Side-chain replacements in a minibinder against a bacterial DUF3630 domain-containing protein

The target is a bacterial DUF3630 domain-containing protein.

Target sequence: MMKFTLEGNDCMPPISGGYLLIYRGSEEITVVSVPSPNFMADRYRDSVSENYDSFEDEKGNKFNINIWSSNVGVDWTLDVETEDGTLKEQIRVEYHANEF

Starting minibinder sequence: SLSFEEKLARFMEGERGLRERAKKNPNARKVLVENTVQVVRVILNQVNVEEVDIEKVRKALSGLLPEDREKVVNIAKETIEEVKAKRAQ

Every statement about binding rests on a computed assessment of predicted structures, so neither structures nor outcomes are measured.

1. The first design carries K7Q, in binder helix 1, and is predicted to weaken binding. In the parent, meaning the best design so far, Lys7 lies against target Phe100. Glutamine has a shorter hydrocarbon stretch to offer an aromatic ring, but the variant cannot be placed reliably on the target, so this explanation is tentative. Lys7 stays.

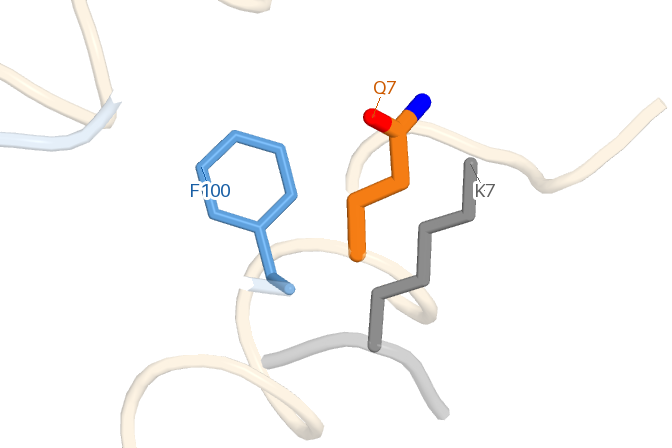
K7Q beside target Phe100, with the old side chain in gray, the new one in orange and the target in blue. These views use one predicted model apiece and draw its polar contacts as dashes; a bond that most other predictions lack is treated as absent in the text.

2. With V39K, in helix 2, computed binding goes down sharply. The parent's Val39 sits against target Asn98 and Phe100, whereas the lysine variant has no dependable binding geometry. A long, charged side chain probably fits poorly in a space suited to a compact nonpolar one, and the replacement is dropped.

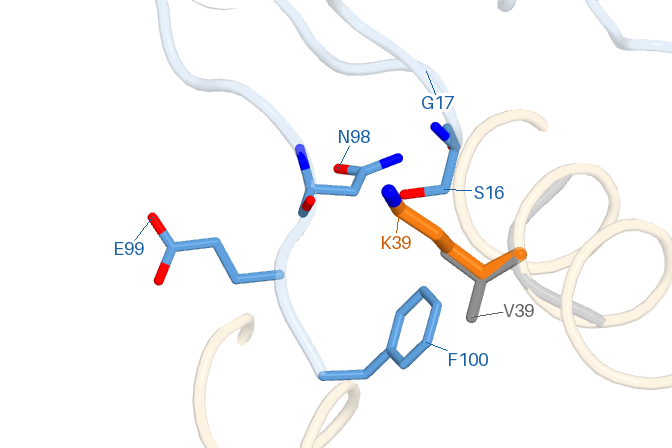
V39K laid onto the parent's pose, with target Ser16, Gly17, Asn98, Glu99 and Phe100.

3. G14K, in helix 1, is predicted to strengthen binding greatly. Gly14 has no lasting contact with the target, while Lys14 reaches target Glu99 and forms a salt bridge with it. Binder Arg10 also comes to rest on target Phe100. The charge pairing is a likely source of the gain, and exchanging a flexible glycine may steady the helix as well. This design becomes the parent.

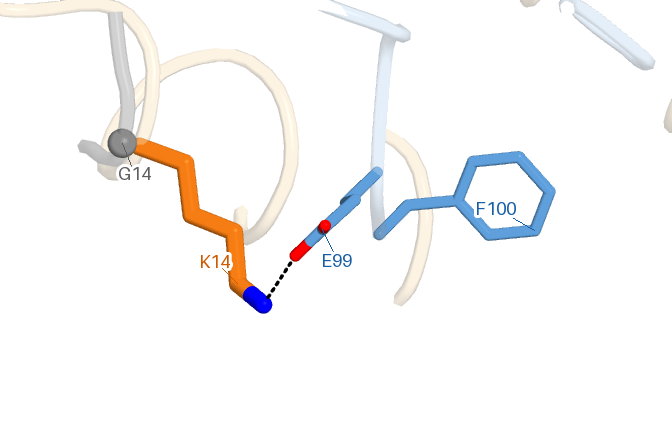
G14K with target Glu99 and Phe100.

4. The design bearing V39I ranks far worse than its parent. Ile39 keeps valine's contacts with target Asn98 and Phe100 and also reaches target Ser16, while binder Val31 gains contact with target Ser33. However, binder Asn35 loses its hydrogen bond to target Asn98. The extra carbon may crowd this polar pairing apart, a cost that added contact does not appear to repay. Val39 is retained.

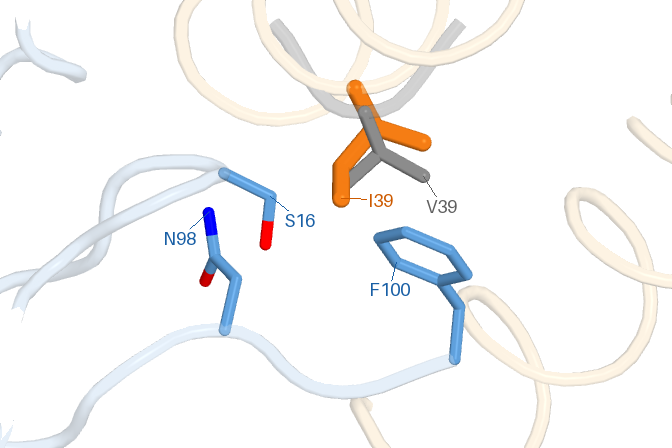
V39I with target Ser16, Asn98 and Phe100.

5. Predicted affinity is much lower with V31F, in helix 2. Binder Val31 rests on the target's strand residues Tyr19, Val31 and Val32, and no trustworthy arrangement emerges for the phenylalanine variant. The ring is plausibly too bulky for a place where helix and strands lie close together. The parent is unchanged.

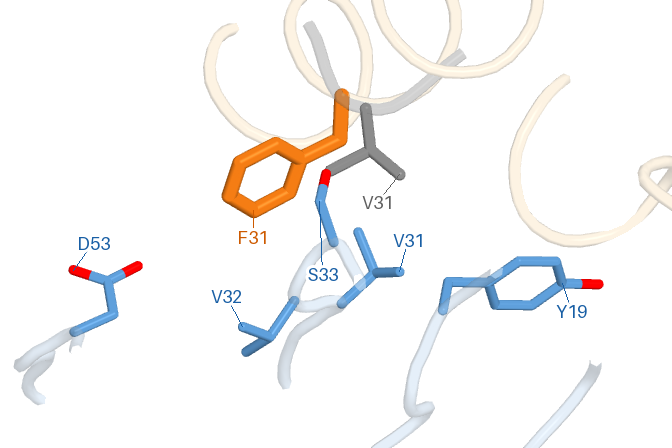
Binder V31F with target Tyr19, Val31, Val32, Ser33 and Asp53.

6. K86R, in helix 4, is predicted to impair binding. Lys86 touches target Asp42, but Arg86 finds no consistent partner. Since both are positively charged, the difference may lie in how the broad guanidinium group fits. Lys86 is kept.

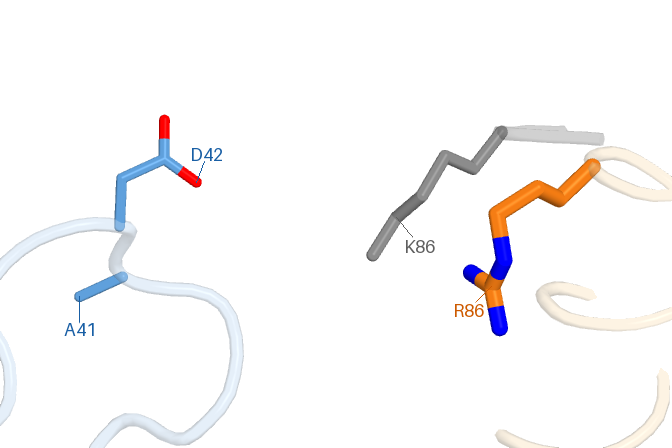
K86R with target Ala41 and Asp42.

7. After the replacement K7Y, computed binding goes down steeply. Tyr7 meets target Phe100 as Lys7 does, and binder Lys14 now touches that ring too, so the contacts do not explain the loss. Lysine, preferred here to both glutamine and tyrosine, remains.

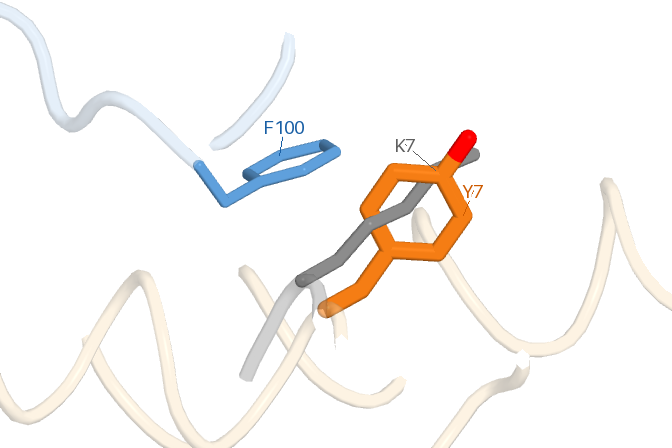
K7Y with target Phe100.

8. A design combining N45F in helix 2 with K86Y in helix 4 ranks worse. Asn45 touches target Ala41, whereas Phe45 makes no stable contact, and Tyr86 leans on target Met40 instead of lysine's partner, Asp42. An unpartnered hydrophobic ring or the loss of positive charge near an aspartate could be responsible, but the effects cannot be separated. Neither replacement is carried forward.

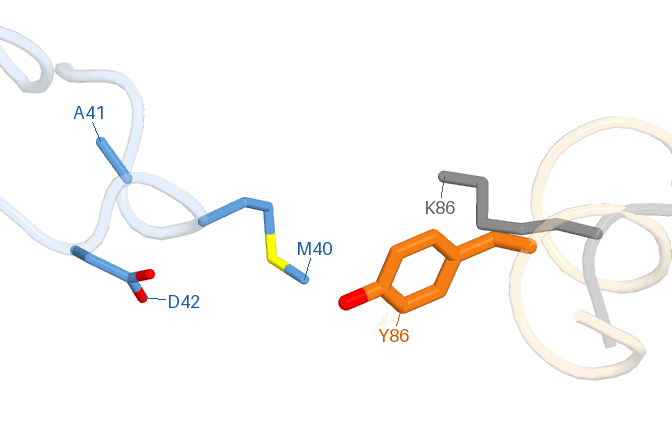
K86Y with target Met40, Ala41 and Asp42.

9. Together, L18W in helix 1 and N27L in helix 2 are predicted to weaken binding severely. In the parent, Leu18 lies against target Tyr19, and Asn27 hydrogen-bonds to target Thr30 and the backbone of target Val31. The variant's position on the target is uncertain. Tryptophan may be too large, and a leucine side chain cannot make those hydrogen bonds, so either could contribute. Both are discarded.

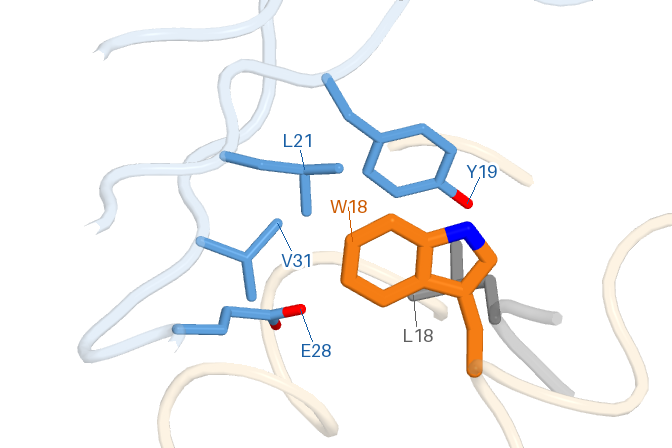
L18W with target Tyr19, Leu21, Glu28 and Val31.

10. With R16E in helix 1 and I43N in helix 2, predicted affinity is higher. Binder position 16 has no persistent target contact before or after. Asn43 preserves isoleucine's contact with target Phe100 and adds a hydrogen bond to target Ser16. Binder Phe4 and Leu8 also settle against Phe100 as binder Arg10 leaves it. The contacts point toward Asn43, although this design alone cannot assign the credit. Both replacements pass into the new parent.

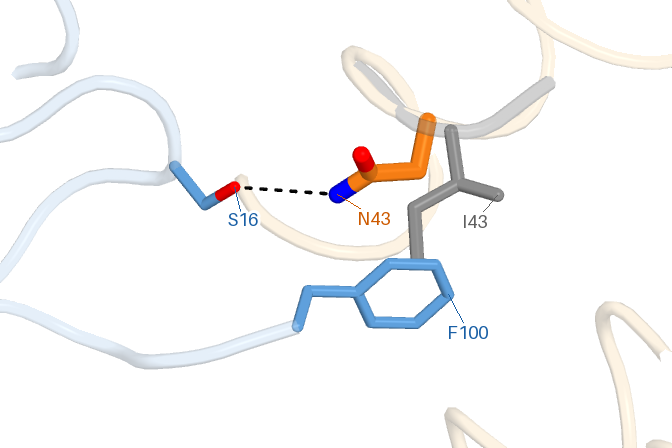
I43N with target Ser16 and Phe100.

11. N43I, which restores isoleucine while keeping binder Glu16, is predicted to impair binding greatly. Ile43 still touches target Phe100, but the hydrogen bond to target Ser16 disappears. Binder Arg10 returns to Phe100 in place of Phe4 and Leu8, and binder Val37 loses contact with target Phe39. This reversal isolates position 43 and supports Asn43 as the source of the preceding gain, probably because its amide can pair with the serine while staying beside the ring. Asn43 stays.

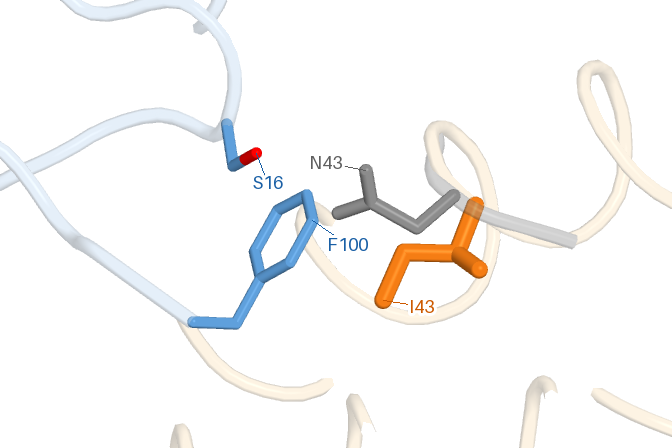
N43I with target Ser16 and Phe100.

12. Computed binding goes down with N27Y. Asn27's hydrogen bonds to target Thr30 and the target Val31 backbone give way to glancing contacts with those residues and target Phe55. Binder Val31 gains contact with target Tyr19 and Ser33, apparently without making up the difference. A small amide seems better matched to this strand than a large ring, and Asn27 is retained.

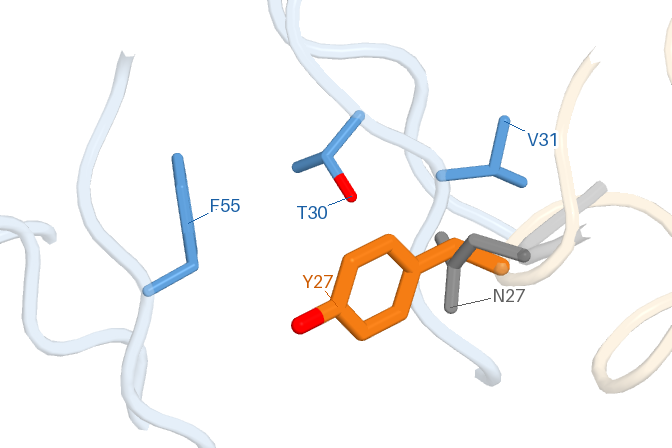
N27Y with target Thr30, Val31 and Phe55.

13. R21Y, in helix 1, leaves predicted affinity essentially unchanged. Arg21 lies on target Leu21 and forms a salt bridge with target Glu28, while Tyr21 spreads across target Leu21, Glu28 and Val31. Broader surface contact may offset the lost charge pair. With no clear advantage on offer, the parent keeps arginine.

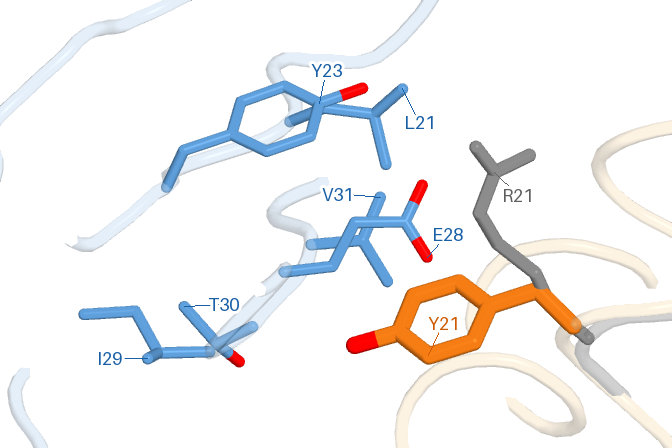
R21Y with target Leu21, Tyr23, Glu28, Ile29, Thr30 and Val31.

14. The design pairing N27I with V42Q, both in helix 2, ranks much worse. Ile27 only grazes target Thr30 and Val31, without asparagine's hydrogen bonds. Val42 sits against target Asn38 and Phe39, whereas Gln42 merely brushes these and target Ile15 and Ser36. Binder Asn35 also loses packing with target Gly18 and Asn98, as does binder Val37 with target Phe39. The helix appears to loosen along the interface, though neither replacement can be blamed alone. The parent stands.

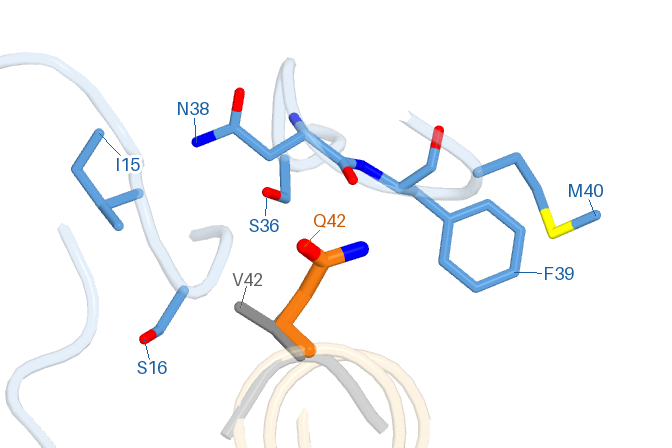
V42Q with target Ile15, Ser16, Ser36, Asn38, Phe39 and Met40.

15. When P26A and V39T enter helix 2 together, predicted affinity is far lower. Neither Pro26 nor Ala26 engages the target steadily. Thr39 keeps contact with target Phe100 and hydrogen-bonds to the backbone of target Ser16, but gives up valine's contact with target Asn98. Binder Asn35 and Val42 lose packing with target Asn98 and Asn38, respectively, while binder Val31 gains target Ser33. The result fits a preference for valine at position 39, but an effect of removing the proline cannot be excluded. Neither is adopted.

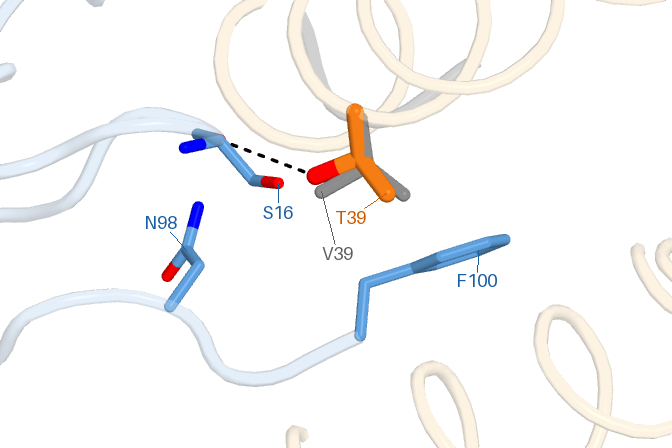
V39T with target Ser16, Asn98 and Phe100.

16. E15K, in helix 1, is predicted to improve binding. Glu15 scarcely reaches target Tyr19 and Asn98, whereas Lys15 lies against the tyrosine and hydrogen-bonds to the asparagine. Lysine probably suits this spot by offering a hydrocarbon stem to the ring and a hydrogen-bond donor to Asn98. Binder Asn35 loses its packing against Asn98 but keeps its hydrogen bond there. The replacement is carried forward.

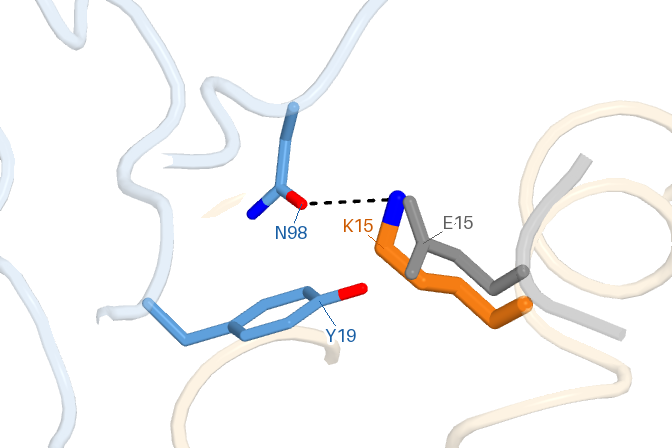
E15K with target Tyr19 and Asn98.

The best design overall carries G14K, E15K, R16E and I43N. It ranks far better than the starting design in computed binding, and its interface is predicted with confidence.

Final sequence: SLSFEEKLARFMEKKEGLRERAKKNPNARKVLVENTVQVVRVNLNQVNVEEVDIEKVRKALSGLLPEDREKVVNIAKETIEEVKAKRAQ

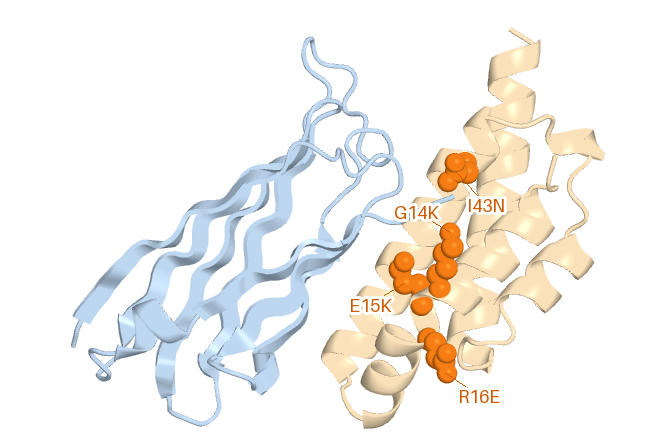
The whole final complex, with the target in pale blue, the binder in pale orange and the side chains that differ from the start as orange spheres.

The predictions favor a binder whose first two helices surround the target's terminal Asn98, Glu99 and Phe100. Binder Phe4, Lys7, Leu8, Val39 and Asn43 gather around Phe100, while binder Phe11 and Asn35 meet Asn98. The computed gains accompany specific polar pairings: lysine at binder position 14 with target Glu99, lysine at 15 with target Asn98, and asparagine at 43 with target Ser16. Binder Glu16 has no demonstrated benefit.

Along the target's strands, the models favor a compact valine at binder position 31 and a hydrogen-bonding asparagine at 27, while position 21 accepts arginine or tyrosine. Binder Leu18 covers target Tyr19, binder Glu34 and Gln38 supply further hydrogen bonds, and binder Val37, Arg41 and Val42 rest on target Phe39, though none of these is tested alone.

The predictions disfavor aromatic rings at binder positions 7, 27 and 31, and a larger or charged side chain at 39. Even the modest replacements V39I, K7Q and K86R lower computed binding, so chemical similarity is an unreliable guide at these sites.